The target is a bacterial HicA family toxin from a type II toxin-antitoxin system, with the sequence: MRRRHQRTLERMRAVPTPADIRWAEIASLLNALGVVLVERAGSRVQLVKGSDSIVVHKPHPSPETRRETVRDILRFIERIEG

The starting binder is a nanobody (VHH), with the sequence: EVQLQASGGGLVQPGGSLRLSCAASGITISTYTMSWYRQAPGKQREVVATILSSGRILYQDSVEGRFTISRDMAKNTVYLQMNSLKPEDTAVYFCNAKSSKYDGENYWGQGTQVTVSS

Structure prediction before any mutation:
């Protein structure tokens, strides 16, 4: 995993959860972890690795990811990384 | 050159069925995420069904139970079996192939028209 992705993950783990993490940074990290991002209706995206998945809303029109979404994705990452 | 050739559209009555085909050349579909999208007049293009390289299948809620996505690896072809068609399924249907890799390839086919009218 590249240094940029490590920094993104560290930011997602920060307390309090940052409000300024851009969706593109999280998407890049997820892809590096082998997660496939699948478009769903509306602004929804399904994150898939193996049999695990969650559905989240990607930000629109703002590029910044909501704190709740960051936390949901972090829980998903921790589940798939064991 | 990568080509995705979508076919099988047509005019059908409500309750009818159609089978769309997407024949791929220049790629091997087993390593791609294959999707069907549709676009109705005045609407944004939307995903209908997706089959991941792993074989995992995902459907839009409005078509689940009525549509079936499948692959034939020997023919390098993806299908969409559409049953119990409704007027709201009227759209141009597009085949899409995306690499599962980050920053990977993204290919679109030509659309095929599906019209469901009473």
């Amino acid at each position: 995993m590249r240094r940029r992705h490590q920094r993104t993950l560290e930011r997602m783990r920060a307390v309090p959860t940052p409000a300024d993490i851009r969706w593109a940074e999280i998407a890049s990290l997820l892809n590096a972890l082998g997660v496939v991002l699948v478009e769903r209706a509306g602004s929804r995206v399904q994150l898939v690795k193996g049999s695990d998945s969650i559905v989240v809303h990607k930000p629109h029109p703002s590029p910044e990811t909501r704190r709740e979404t960051v936390r949901d994705i972090l829980r998903f990452i921790e589940r798939i990384e064991g | 050159e990568v080509q995705l050739q979508a076919s099988g559209g047509g005019l059908v009555q409500p309750g009818g069925s159609l089978r769309l085909s997407c024949a791929a050349s220049g790629i091997t579909i087993s390593t791609y995420t294959m999707s069907w999208y549709r676009q109705a007049p005045g609407k944004q293009r939307e995903v209908v069904a997706t089959i991941l390289s792993s074989g995992r299948i995902l459907y839009q809620d409005s078509v689940e139970g009525r549509f079936t996505i499948s692959r034939d690896m020997a023919k390098n072809t993806v299908y969409l079996q559409m049953n119990s068609l409704k007027p709201e399924d009227t759209a141009v249907y597009f085949c899409n192939a995306k690499s599962s890799k980050y920053d990977g390839e993204n290919y679109w086919g030509q659309g095929t028209q599906v019209t469901v009218s009473s």

The site spans a helix of the target, including A24, A27, S28 and N31, and neighbouring strands that carry V36, V38, E39, R40, Q46 and V48, with G50 and S51 in a loop. The starting nanobody meets the strands through CDR2 and its framework, and the helix through CDR3. Residues are numbered sequentially along each chain, without an antibody numbering scheme. All structures and outcomes described here are computed, and none has been measured in a laboratory.

## Candidate 1: L58→F

The L58→F variant is predicted to bind more strongly than the starting design. In CDR2, L58 rests against the target's V38 and Q46. Phenylalanine keeps these contacts and extends to V48, while the binder's L52 gains contact with V38. The broader ring probably covers this valine-rich surface more completely. The mutation is carried forward.

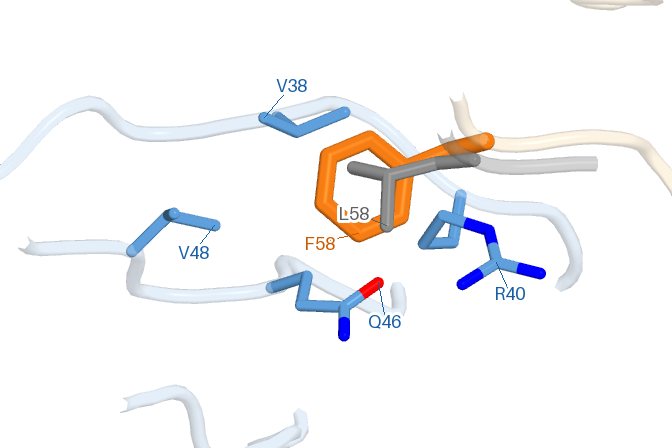
L58→F near the target's V38, R40, Q46 and V48, with the old side chain in gray, the new one in orange and target residues in blue. In every panel, a dashed line is a polar contact in that particular model; the text counts only contacts that most of the models share.

## Candidate 2: T50→I

In the model, T50→I seems to hurt binding relative to the best design so far. T50, also in CDR2, touches the target's V38, whereas isoleucine meets V36 in a different binding pose. Although a nonpolar group suits valines, this one may be too large for the original arrangement. Threonine stays.

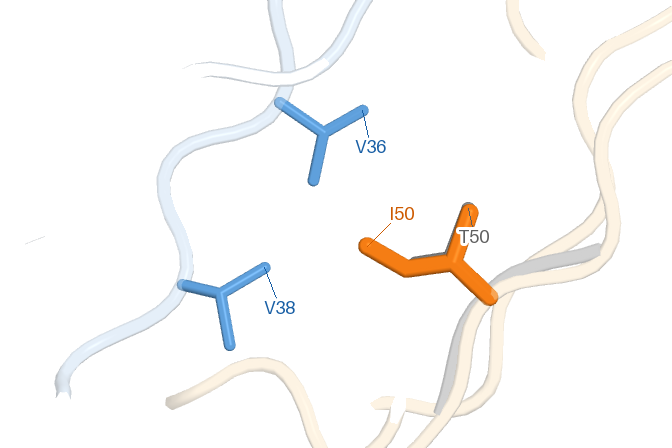
T50→I with the target's V36 and V38, the old binder superimposed on the new pose.

## Candidate 3: Y102→Q

With Y102→Q, predicted binding falls. In CDR3, Y102 lies against A27 and N31 of the target helix, and its backbone hydrogen bonds to N31. Glutamine only grazes the target's K49 as the pose shifts, and the binder's L52 and R56 lose contacts too. A flexible polar side chain seems a poor substitute for the ring, so tyrosine is retained.

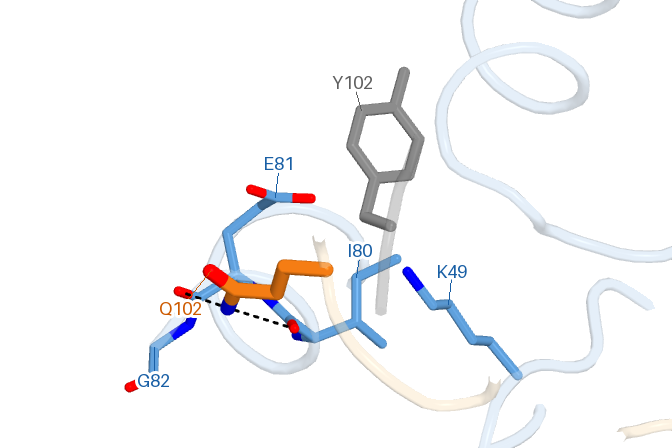
Y102→Q with the target's K49, I80, E81 and G82, the old binder superimposed on the new pose.

## Candidate 4: R56→F

Compared with the best design so far, the binder carrying R56→F shows a large loss of predicted affinity. R56 in CDR2 runs along the target's V48 and S51 and hydrogen bonds to the backbone of G50. Phenylalanine cannot donate such a bond, which may explain why the variant has no reliable modelled placement. It is set aside.

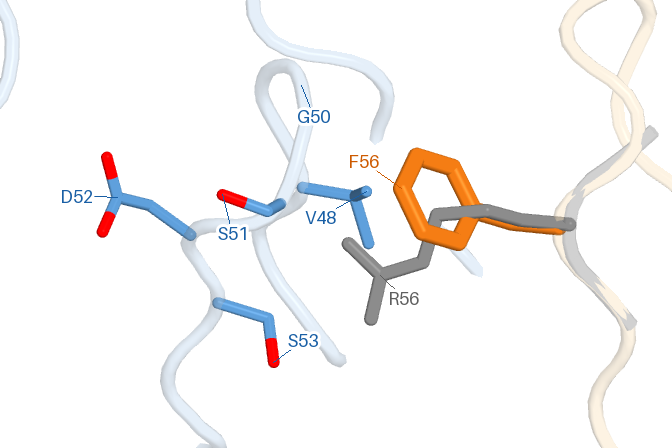
R56→F with the target's V48 and G50 to S53, the variant superimposed on the earlier design's pose.

## Candidate 5: R56→H

The R56→H variant is expected to bind far more weakly, and its position on the target is likewise uncertain. Histidine can donate a hydrogen bond, but it is shorter than arginine and mostly uncharged. Polarity alone therefore appears insufficient, and the reach from the target's V48 to its G50 backbone may matter. Arginine stays.

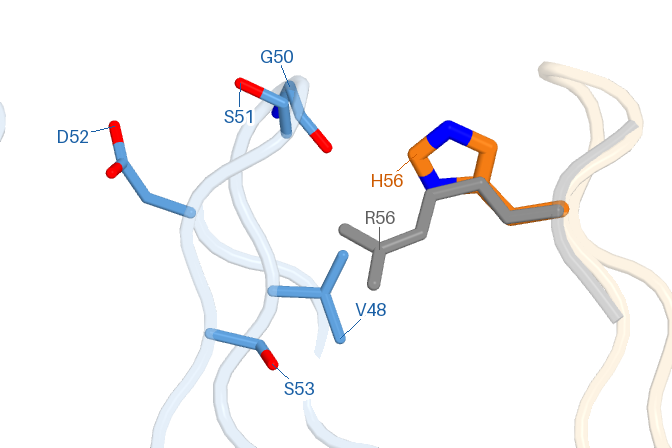
R56→H beside the target's V48, G50, S51, D52 and S53.

## Candidate 6: T33→I

T33→I seems to help binding in the prediction. T33 in CDR1 only brushes the target's V36, whereas isoleucine settles against it. Exchanging a hydroxyl for a larger hydrocarbon group plausibly closes a gap beside the valine. A salt bridge also appears between the binder's K98 and the target's E39, and may share in the gain. I33 joins F58 in the best design so far.

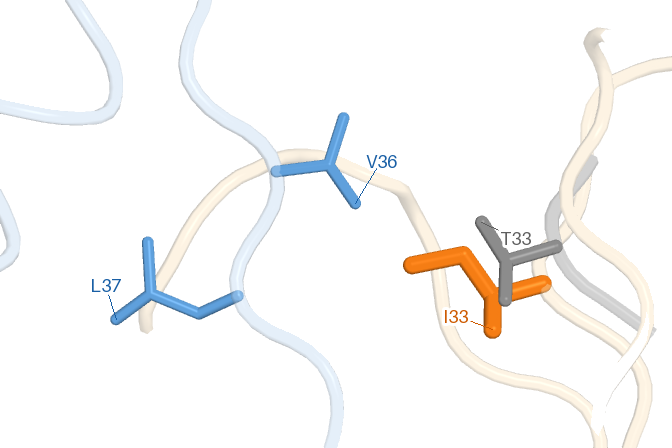
T33→I beside the target's V36 and L37.

## Candidate 7: F58→L

Computed binding goes down with F58→L. Restoring leucine preserves contact with the target's V38 and Q46 but gives up V48, and the binder's L52 loses its contact with V36. This mirrors the first candidate, now with I33 present, and supports the inference that reaching V48 is useful. F58 is kept.

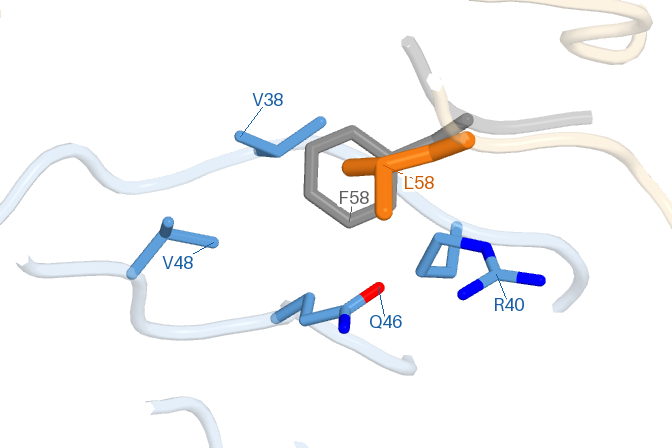
F58→L among the target's V38, R40, Q46 and V48.

## Candidate 8: S100→E

Against the best design so far, S100→E brings a predicted gain in affinity. Both residues at this CDR3 position hydrogen bond through their backbone to the target's N31, but glutamate also lies against V36. No salt bridge accompanies it, so the benefit may come from the carbon stem of the longer side chain. The mutation is adopted.

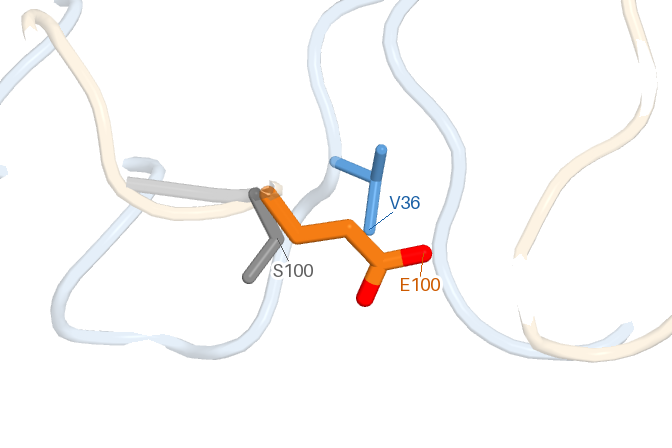
S100→E beside the target's V36.

## Candidate 9: Y102→D

The Y102→D variant is predicted to bind much more weakly. Tyrosine now covers the target's A24, A27, S28 and N31 and retains its backbone bond to N31. With aspartate, the model finds no dependable arrangement of the complex. A short, charged group is probably ill suited to this uncharged, alanine-bearing patch, and it is not adopted.

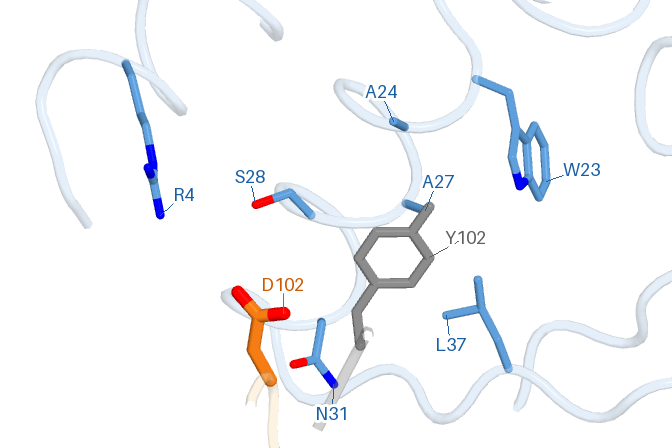
Y102→D with the target's R4, W23, A24, A27, S28, N31 and L37, the variant superimposed on the earlier design's pose.

## Candidate 10: Y102→A

Y102→A seems to hurt modelled binding severely. Alanine only skims the target's A27 and N31, and the backbone bond to N31 disappears. The binder's L52 also loses the target's V48, and R56 loses its packing against S51. Side-chain bulk at 102 may thus hold the backbone in place and steady distant contacts. Tyrosine remains.

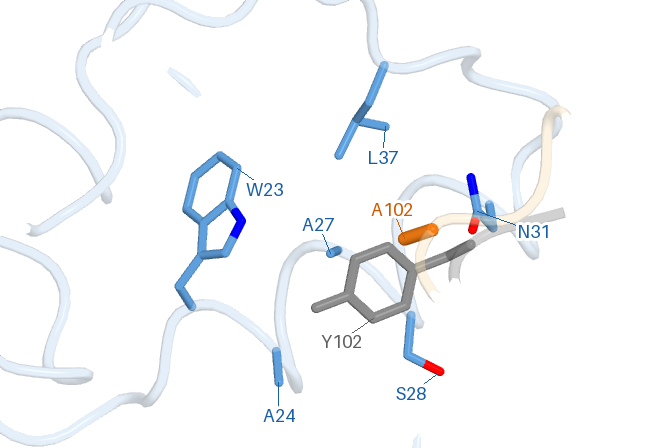
Y102→A near the target's W23, A24, A27, S28, N31 and L37.

## Candidate 11: Y102→W

With Y102→W, predicted binding is about level with the best design so far. Tryptophan covers the same target residues, A24, A27, S28 and N31, and keeps the backbone bond. The tyrosine hydroxyl appears dispensable, while the larger ring offers no evident advantage. The design keeps Y102.

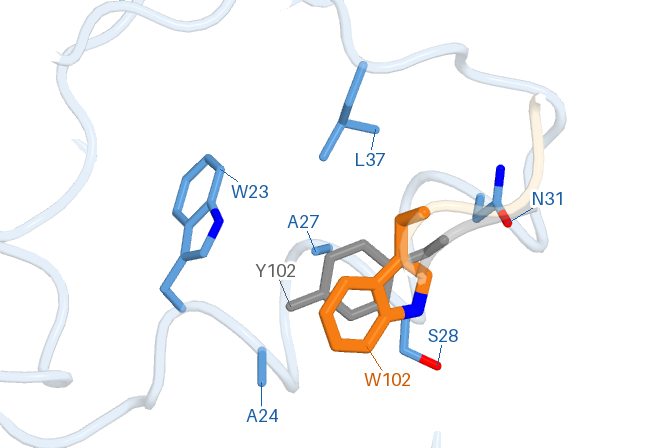
Y102→W near the target's W23, A24, A27, S28, N31 and L37.

## Candidate 12: Y102→L

The binder carrying Y102→L shows essentially no change in computed affinity. Leucine gives up the target's A24 and S28 but retains A27, N31 and the backbone bond. These retained contacts look like the core of the interaction, and they do not require an aromatic ring. With nothing gained, tyrosine stays.

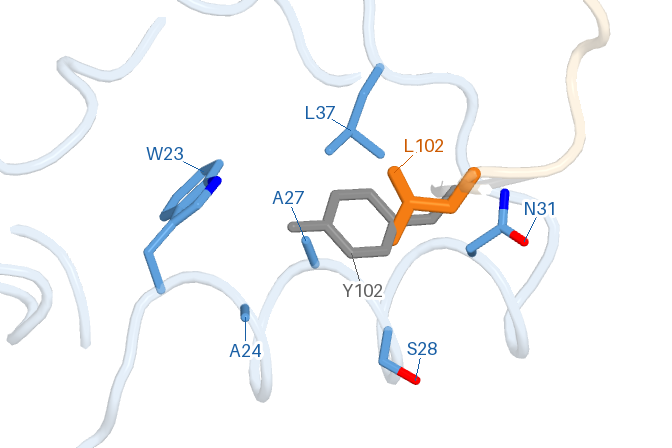
Y102→L near the target's W23, A24, A27, S28, N31 and L37.

## Candidate 13: Y102→R

The Y102→R variant is expected to bind far less strongly. Arginine leaves tyrosine's helical patch and forms a salt bridge with the target's E81. In the shifted pose, the binder's D61 pairs with the target's R40 and T50 meets V36, but framework residues Y37 and V47 lose their hold on the target's E39 and R40, respectively. The new charge pairs apparently cannot compensate, and the mutation is dropped.

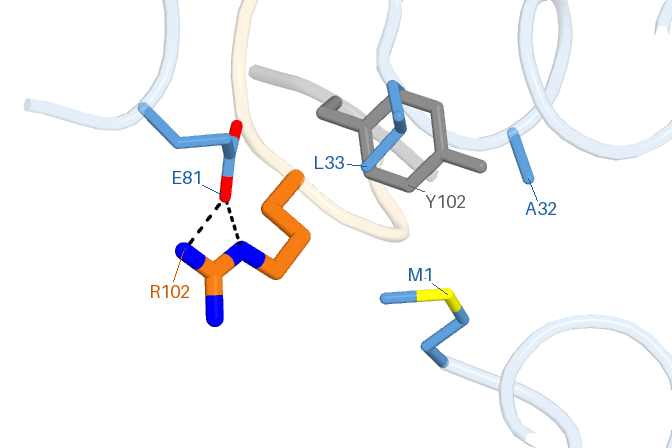
Y102→R with the target's M1, A32, L33 and E81, the old binder superimposed on the new pose.

## Candidate 14: F58→W

In the prediction, F58→W seems to harm binding greatly. Yet tryptophan keeps phenylalanine's contacts with the target's V38, Q46 and V48, reaches R40 and adds a hydrogen bond to Q46. The contacts do not explain this result, although the larger ring may fit with some strain. F58 is retained.

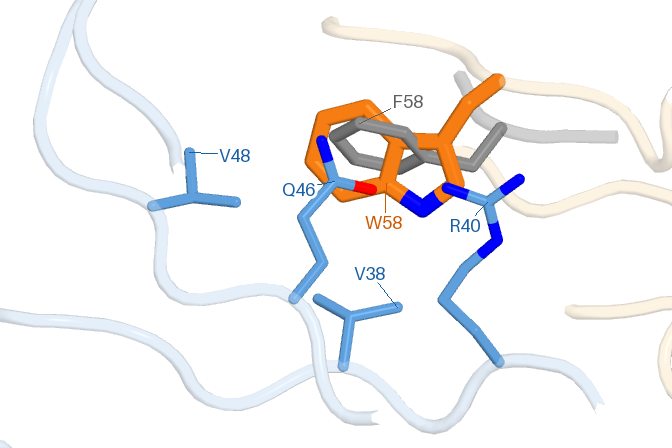
F58→W among the target's V38, R40, Q46 and V48.

## Candidate 15: T50→P

Predicted binding rises with T50→P. Proline touches the target's V38 just as threonine does, and the binder's F58 actually loses contact with that valine, so the contacts offer no clear explanation. Proline may help by stiffening the backbone or by presenting a nonpolar surface more compact than isoleucine's. It is carried forward with I33, F58 and E100.

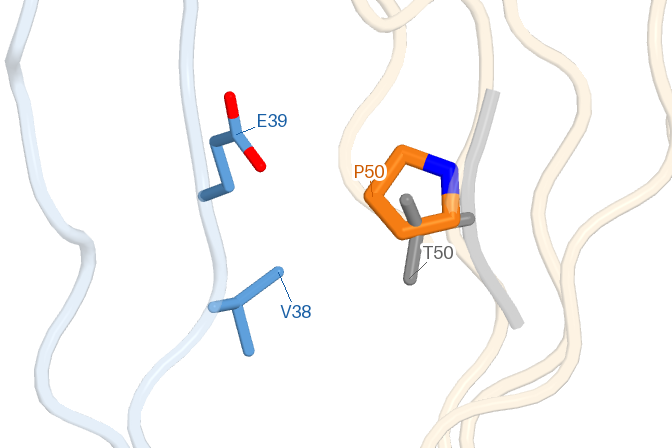
T50→P beside the target's V38 and E39.

## Candidate 16: K98→F

Relative to the best design so far, K98→F causes a large loss of predicted affinity. K98 in CDR3 forms the salt bridge with the target's E39, and the phenylalanine variant cannot be placed with confidence. Losing the charge pair and setting a bulky ring beside a carboxylate could both contribute. Lysine is kept.

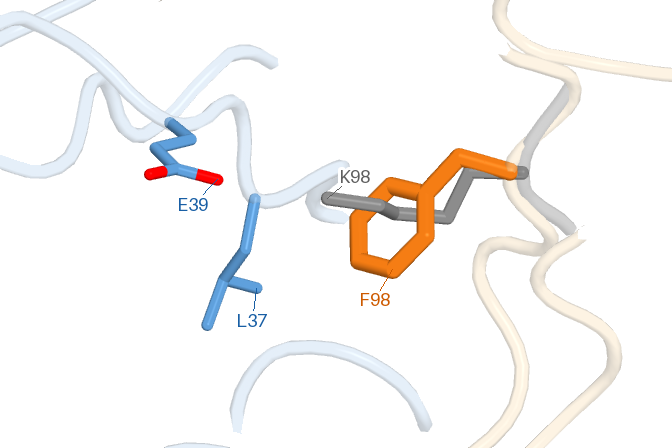
K98→F with the target's L37 and E39, the variant superimposed on the earlier design's pose.

## Candidate 17: F58→Y

The F58→Y variant is modelled as binding much more weakly. F58 at this stage contacts the target's R40, Q46 and V48; tyrosine loses R40, and the pose shifts. Since the residues differ only by a hydroxyl, there may be little room for added size or polarity, which would also fit the tryptophan result. Phenylalanine stays.

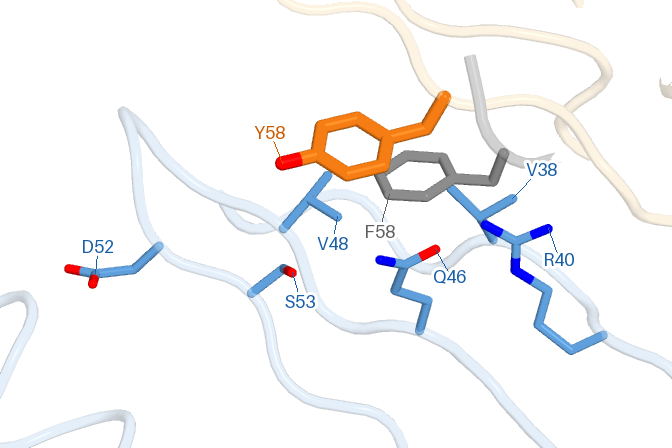
F58→Y near the target's V38, R40, Q46, V48, D52 and S53.

## Candidate 18: Y102→M

Y102→M seems very damaging to computed binding. Tyrosine's contacts with the target's A24, A27 and N31 vanish, along with the backbone bond, and methionine meets the target's M1 and L33 instead. Because leucine is tolerated, hydrophobicity alone cannot be the requirement; a ring or branched shape may seat better than a flexible chain. Y102 is retained.

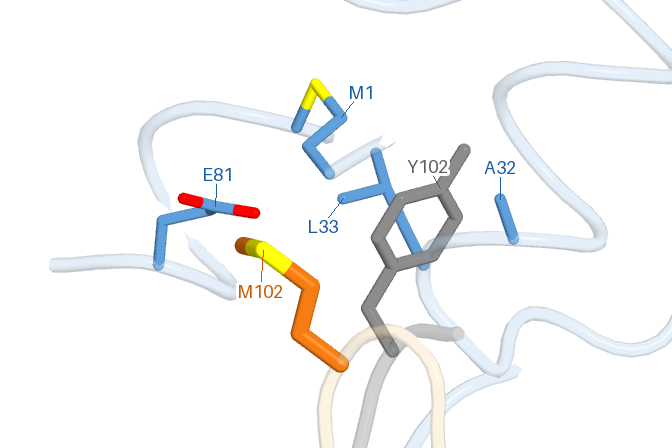
Y102→M with the target's M1, A32, L33 and E81, the old binder superimposed on the new pose.

## The resulting design

The best design overall is candidate 15, which carries T33→I/T50→P/L58→F/S100→E. It is predicted to bind far more strongly than the starting nanobody, with a confidently modelled interface.

Its sequence is: EVQLQASGGGLVQPGGSLRLSCAASGITISTYIMSWYRQAPGKQREVVAPILSSGRIFYQDSVEGRFTISRDMAKNTVYLQMNSLKPEDTAVYFCNAKSEKYDGENYWGQGTQVTVSS

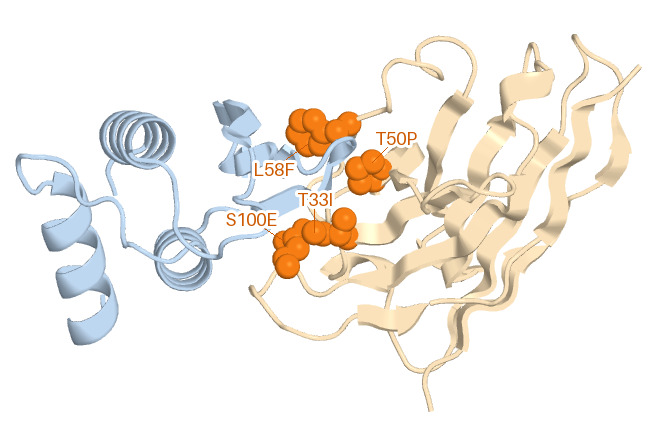
The final complex, with the target in pale blue, the binder in pale orange and the side chains that differ from the start as orange spheres.

## What the target favors

The predictions favor closely fitted nonpolar coverage of the target's V36, V38 and V48. On the binder, I33 and the stem of E100 meet V36, compact P50 meets V38, and L52 spans these valines. Position 58 is best served by phenylalanine, which outperforms leucine, tyrosine and tryptophan.

Around this patch, the models favor long, positively charged side chains: R56 reaching the backbone of the target's G50 and S51, and K98 pairing with its E39. The binder's Y37 also bonds to E39, while V47 and the backbone of Y59 engage R40, although these positions and L52 are untested by mutation. At the target helix, position 102 needs a substantial ring or branched hydrophobe, such as tyrosine, tryptophan or leucine, that covers A27 and N31 and preserves the backbone bond to N31.

The predictions disfavor small, charged or flexible unbranched residues at binder position 102, isoleucine at 50, rings larger than phenylalanine's at 58, and the ring-bearing replacements tried at 56 and 98. Above all, they favor mutations that refine the fit within the established pose, since an added hydrogen bond or salt bridge does not by itself improve predicted binding.